Designing a minibinder against proteasome assembly chaperone 4

The target is proteasome assembly chaperone 4 from Pteriomorphia, possibly a single domain of it: MSSMIEPQLKYHVFSDKIMDTVVNFQVLKLKDSFYVWIGSSNKLGNVTVAMPTKFSSVPSGSVLLGPSDSHCLTIAQRLAKKTGRQVFVSGTVDYNQLMLPLIEKRIGQELQNFPEKFYDPS

The starting minibinder is: SEEIIIELMEELLEVIKENSSDKEIYKTLKRQLKEAKESIGDEEKMLEIFEDFLSDIIDYFLKQLFSQ

Predicted starting complex, target first:
């Protein structure tokens, strides 16, 4: 068995076709956090950050770039709550009411199946 | 806020260093990080550099996906 540990892969990319749109996901694993970009083009979009807090069940969140009413912030807060980690989320995917939950479900499936691509389990 | 931006840029640069043999993307991102650090106090300039930095990373990985 020549099973090789991929020696330093700190990024993970995947895609899915959601309601006739190919949506790309780029996950970059960081020291105690991770970054997820969600998009259908090469545009950066909004950039948001969320982190869990001991003072509230809702993680703290901030918009670093772009409008303050971004779906990216909601996704970042949910991922931070689920993982207990600081999470950056960016992207430009035009969401309709049906796409957003499908996008969140797809990220959740990937996190469940390959948690080591997002963070180092303790 | 500028502290968070710089910290993220530093961590992303390390990810690129560990995952890419492309010297040009690393050199470009390293220069951009230096420029961002020199722009502390000029939030507008720092945000422009940050946006370019992230866009270059996104573009790089998308090109890796499509150039196979």
């Amino acid at each position: 068995m020549s099973s090789m540990i991929e020696p330093q892969l700190k990024y993970h990319v995947f895609s899915d076709k959601i309601m006739d749109t190919v949506v790309n996901f780029q996950v970059l694993k960081l020291k105690d956090s991770f970054y997820v970009w969600i998009g259908s083009s090469n545009k950066l979009g909004n950039v948001t950050v969320a982190m869990p807090t001991k003072f509230s069940s809702v993680p703290s969140g901030s918009v670093l770039l772009g409008p303050s009413d971004s779906h990216c912030l909601t996704i970042a807060q949910r991922l931070a709550k689920k993982t207990g980690r600081q999470v950056f989320v960016s992207g430009t995917v035009d969401y309709n009411q049906l796409m957003l939950p499908l996008i969140e479900k797809r990220i959740g499936q990937e996190l469940q199946n390959f948690p080591e691509k997002f963070y180092d389990p303790s | 806020s500028e502290e968070i931006i710089i910290e993220l840029m530093e961590e992303l640069l390390e990810v690129i260093k560990e995952n890419s043999s492309d010297k040009e993307i690393y050199k470009t991102l390293k220069r951009q990080l230096k420029e961002a650090k020199e722009s502390i106090g000029d939030e507008e300039k720092m945000l422009e550099i940050f946006e370019d930095f992230l866009s270059d990373i996104i573009d790089y990985f998308l090109k890796q996906l499509f150039s196979q």

All structures and binding outcomes here are computed predictions, and none has been measured.

1. What happens when the binder takes S to A at position 1 and L to I at position 8? Result: The mutant scores below the starting design, our first incumbent. Originally, S1 grazes target L64, while L8, in the first helix, rests on target F88. Branching near the backbone may spoil that fit, but the mutant has no reliable placement to inspect.

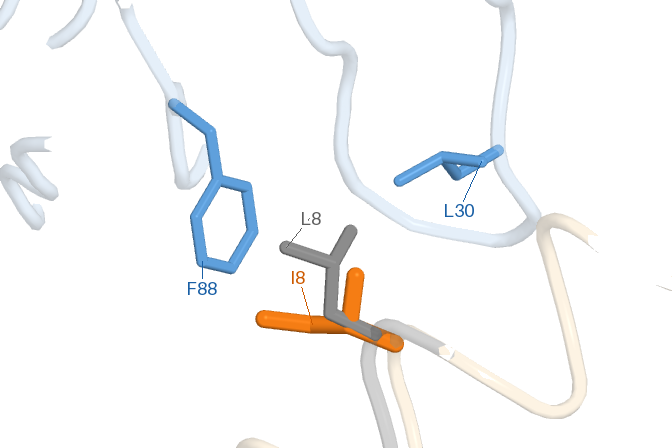
L to I at binder position 8 near target L30 and F88, with the old side chain gray, the new one orange and target residues blue. Here and below, any dashes link polar atoms that lie close in one sampled model; the text follows the consensus of the predictions, so the two can differ.

2. What about I to S at position 58, L to F at position 62 and L to R at position 65? Result: The score falls far below the incumbent's, with no dependable pose. On the binder's third helix, I58 lies against target W37 and L44, L62 meets target N24, W37 and N42, and L65 brushes target N24. Small, polar serine plausibly leaves the hydrophobic contacts unfilled.

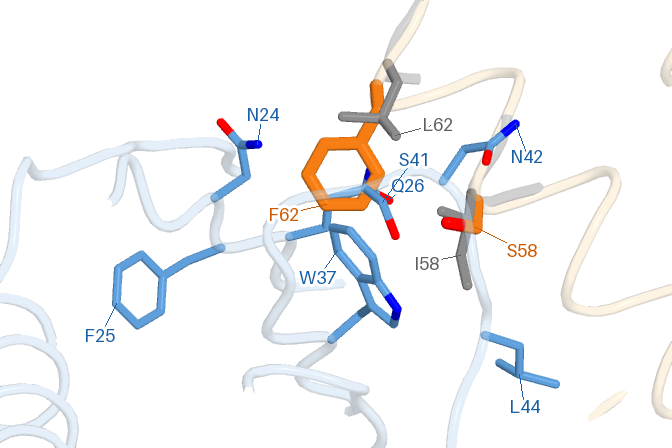
S58 and F62 near target Q26, W37, N42 and L44, overlaid on the earlier design's pose.

3. How do E to G at position 11, L to D at position 47 and I to L at position 58 fare? Result: This mutant scores above the incumbent and replaces it. L58 keeps target W37 and reaches target N42 and K43, giving up I58's contact with target L44 and backbone hydrogen bond to target Q26. G11 only skims target L30 and loses the glutamate's hydrogen bond to the target K31 backbone. D47 still touches target L65. Leucine may fit better, though these mixed changes leave the gain unexplained.

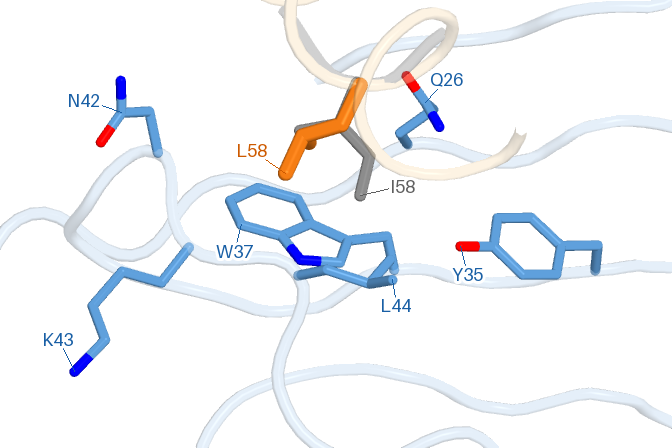
I to L at binder position 58 among target W37, N42, K43 and L44.

4. What comes of I to Q at position 57, L to V at position 58 and F to T at position 61? Result: The trio scores below the incumbent. Q57 and T61 both hydrogen bond to target Q26, but T61 loses the phenylalanine's contact with target L28, and the shorter V58 retains only target W37. The new polar bonds apparently do not repay the lost packing.

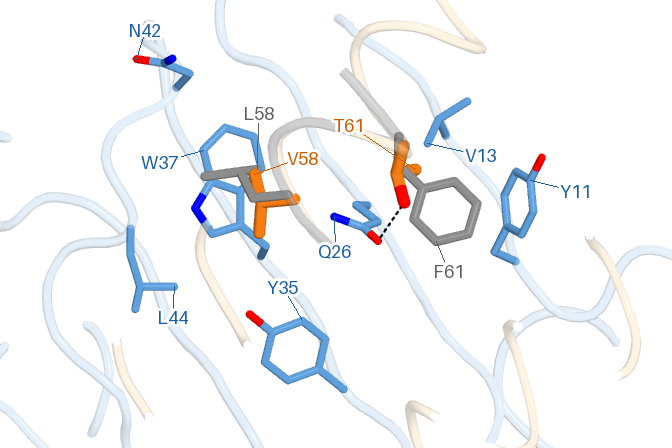
Binder V58 and T61 with target Y11, Q26 and W37.

5. How does the binder respond to F to I at position 50 and L to R at position 54? Result: It scores far below the incumbent and cannot be placed with confidence. The incumbent's F50 covers target V47, L64 and L65, and its L54 nestles among target Y35, L44 and V47. Removing a broad ring and introducing a charge both seem ill suited to this oily patch.

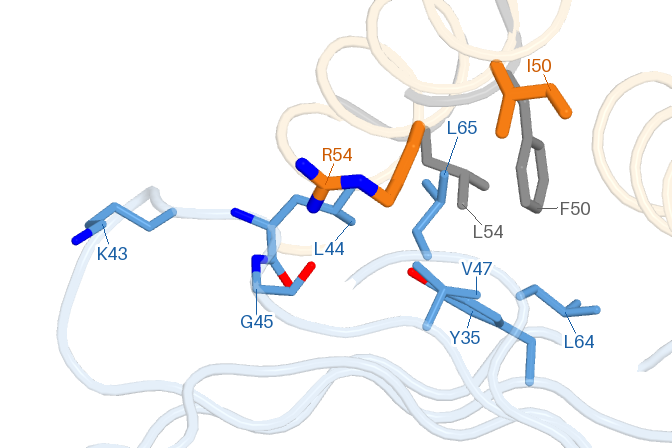
I50 and R54 near target Y35, V47, L64 and L65, overlaid on the earlier design's pose.

6. What follows from G to D at position 11, L to M at position 58 and L to F at position 62? Result: These substitutions score below the incumbent. D11 makes fuller contact with target L30, putting a charge beside a nonpolar group, and F62 meets target N42 as leucine does. Flexible M58 keeps target W37 but lets go of target N42 and K43, echoing valine.

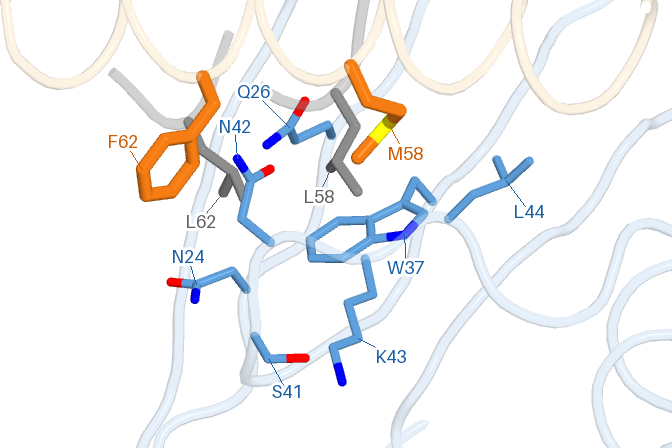
Binder M58 and F62 beside target W37, N42 and K43.

7. What about L to A at position 8 and V to I at position 15? Result: The pair lands far below the incumbent, without a trustworthy pose. In the incumbent, L8 spans target Y35 and F88, and V15 leans on target K10. Alanine is probably too short to reach both rings, although the larger I15 could also interfere.

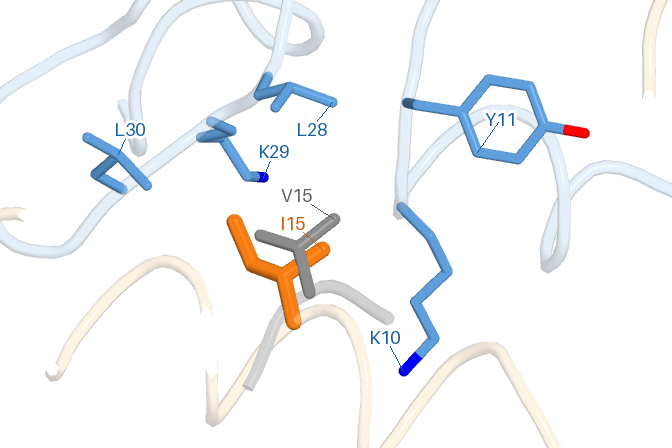
V to I at binder position 15 near target K10, L28 and L30.

8. What do F to E at position 50 and E to V at position 51 do together? Result: The mutant scores far below the incumbent, and its placement is uncertain. Glutamate replaces the ring covering target V47, L64 and L65, while valine replaces a side chain touching target L65. A hydrophobic neighbor apparently cannot make up for a charge at position 50.

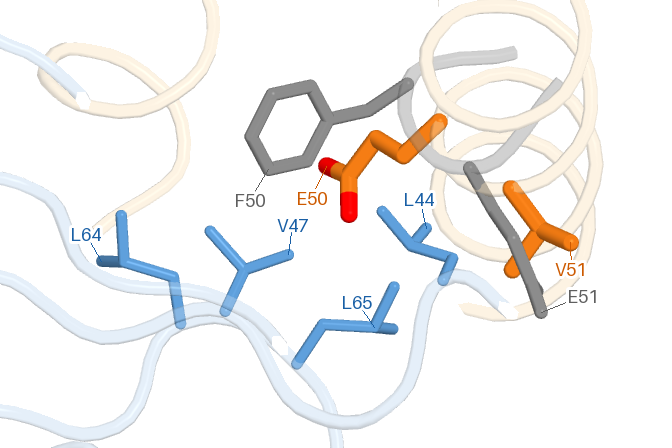
Binder E50 and V51 with target L44, V47, L64 and L65.

9. How does N to L at position 19 fare with F to E at position 50? Result: Its score is far below the incumbent's. L19 trades the asparagine's contacts with target L9 and Y11 for target P7 and K10. E50 loses target V47 and hardly reaches target L64 and L65, supporting the idea that this patch needs nonpolar cover.

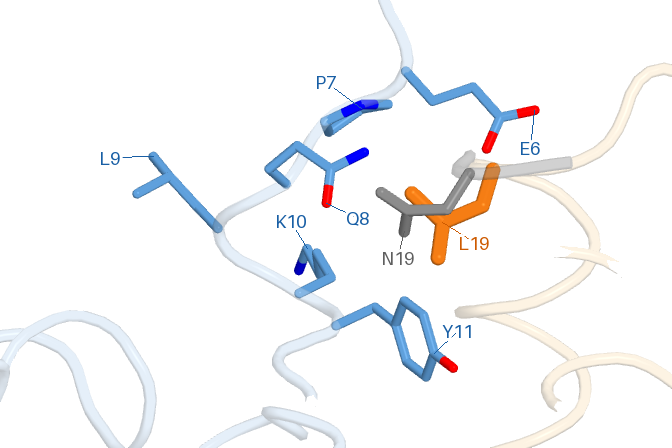
N to L at binder position 19 alongside target residues E6 through Y11.

10. What happens with E to N at position 18, F to Y at position 50 and L to F at position 62? Result: The combination scores far below the incumbent, and the pose shifts. Neutral N18 gives up the salt bridge to target K10. Y50 merely grazes target L64, suggesting that even an added hydroxyl disturbs this contact. F62 gains target W37, evidently without compensating.

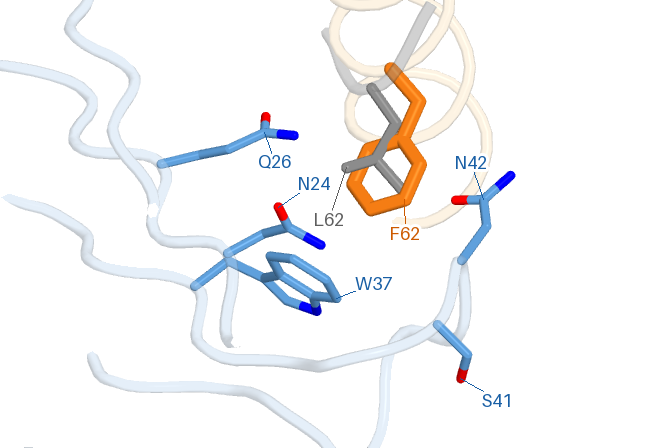
L to F at binder position 62 near target W37, S41 and N42.

11. What about L to I at position 54 and L to A at position 65? Result: This mutant comes in far below the incumbent, with no convincing pose. Isoleucine preserves hydrophobicity but changes the shape presented to target Y35, L44 and V47. Alanine shortens the binder leucine that rests on target V13. Either could be responsible.

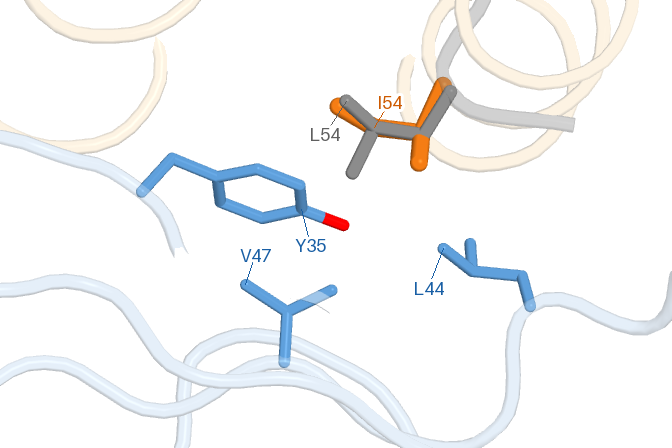
L to I at binder position 54 among target Y35, L44 and V47.

12. What is the effect of I to T at position 57 and L to Y at position 62? Result: The score drops below the incumbent's. T57, like isoleucine, has little hold on the target. Y62 adds target W37 and S41 to the existing target N42 contact, and binder D59 gains a hydrogen bond there, but binder F61 loses target Q26. The added contacts do not explain the decline.

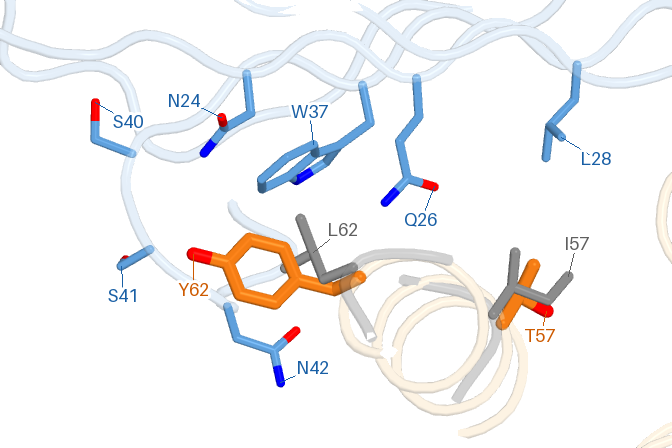
Binder T57 and Y62 with target L28, W37, S41 and N42.

13. How do L to E at position 54 and D to L at position 59 compare? Result: They score far below the incumbent and leave the pose unresolved. The original D59 only brushes target N42, whereas L54 sits against target Y35, L44 and V47. The likelier problem is a carboxylate in those nonpolar surroundings, where shedding water is costly.

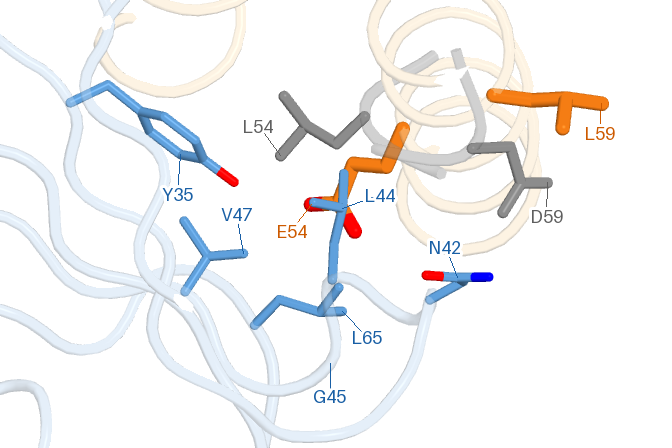
Binder E54 and L59 near target Y35, N42, L44 and V47.

14. What comes of N to V at position 19, Y to E at position 60 and F to D at position 66? Result: The mutant scores about level with the incumbent, which stays. V19 lightly touches target P7 and Y11, where asparagine rests on target L9 and Y11. Position 60 has no lasting target contact either way, and D66 loses only a glancing touch on target N24, which may be why acids are tolerated there.

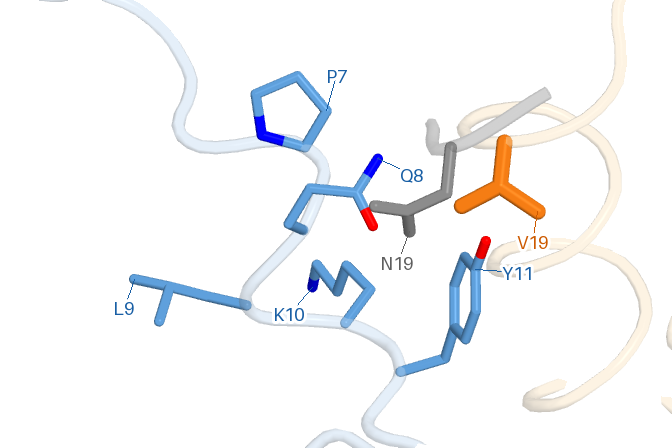
N to V at binder position 19 beside target P7, L9 and Y11.

15. What about G to D at position 41 and L to Q at position 62? Result: This pair scores far above the incumbent and takes its place. Q62 meets target N42 as leucine does, but its amide may suit that polar loop better. Position 41, in a binder loop, has no persistent target contact before or after, so any effect is probably indirect. Binder I5 also gains target L64. Neither substitution can be credited alone.

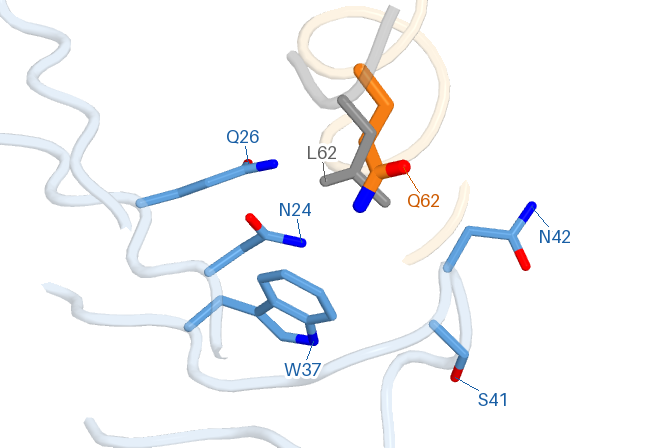
L to Q at binder position 62 near target W37, S41 and N42.

16. What follows from L to M at position 8, V to A at position 15 and F to Y at position 61? Result: The mutant falls far below the incumbent. M8 keeps target F88, and Y61 keeps target Y11 and L28. A15, however, no longer reaches target K10, and binder L58 loses target K43. Thinner packing could contribute, as could the new hydroxyl near a leucine.

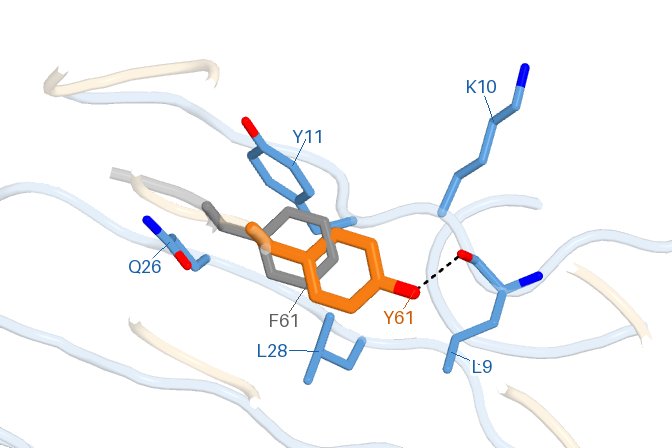
F to Y at binder position 61 with target Y11, Q26 and L28.

17. How do I to W at position 4 and G to P at position 11 fare? Result: Their score is far below the incumbent's, and no credible pose emerges. I4 fits against target V49 and F88, where tryptophan may be too bulky. G11 scarcely contacts target L30, but proline there would interrupt the helix's backbone hydrogen bonding.

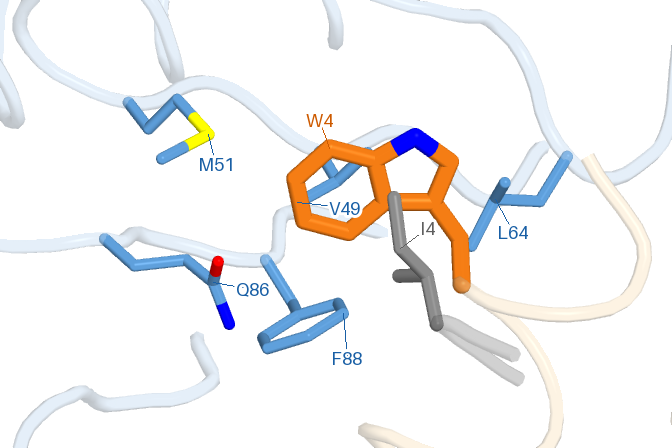
I to W at binder position 4 near target V49, L64 and F88.

18. What happens with N to V at position 19 and F to I at position 61? Result: The mutant scores above the incumbent and succeeds it. V19 settles against target P7 and Y11, replacing the asparagine's faint contacts with target Q8, L9 and K10. I61 keeps target Y11 and L28 and adds target Q26. Two compact hydrophobic groups may fit well around that tyrosine, though V19 brings no net gain in mutant 14's combination.

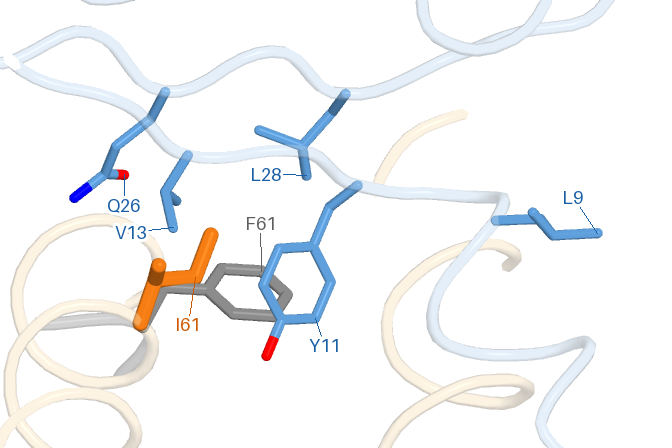
F to I at binder position 61 among target Y11, Q26 and L28.

The best design overall is mutant 18, which also carries the substitutions from mutants 3 and 15. It scores far above the starting design and has a confidently predicted interface. Its sequence is: SEEIIIELMEGLLEVIKEVSSDKEIYKTLKRQLKEAKESIDDEEKMDEIFEDFLSDILDYIQKQLFSQ

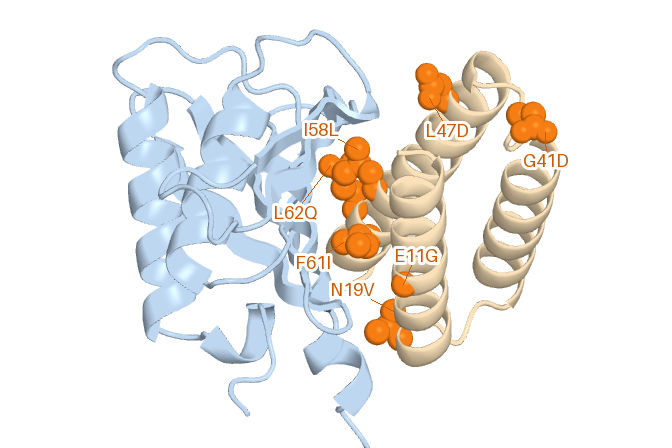
The final complex, with the target pale blue, the binder pale orange and side chains that differ from the start as orange spheres.

What does this target want from a binder? Since substitutions come in groups, individual preferences are inferences. The predictions favor a hydrophobic core on the binder's third helix: phenylalanine at 50 over target V47, L64 and L65, and leucine at 54 against target Y35, L44 and V47. Every mutant altering either scores far below its incumbent. Further along, they favor leucine at 58 beside target W37, isoleucine at 61 against target Y11 and L28, and polar glutamine at 62 beside target N42.

On the first helix, the predictions favor keeping binder I4 and L8 on target F88, and binder L12 on target L28, L30 and Y35. Binder V15 and the salt-bridging E18 engage target K10, while binder V19 covers target P7 and Y11.

The models argue against charge or altered shape at binder positions 50 and 54, shrinking 8, 15 or 58, aromatic rings at 62, and probably bulk at 4 or proline at 11. Extra hydrogen bonds do not appear to improve predicted binding when they come at the expense of packing.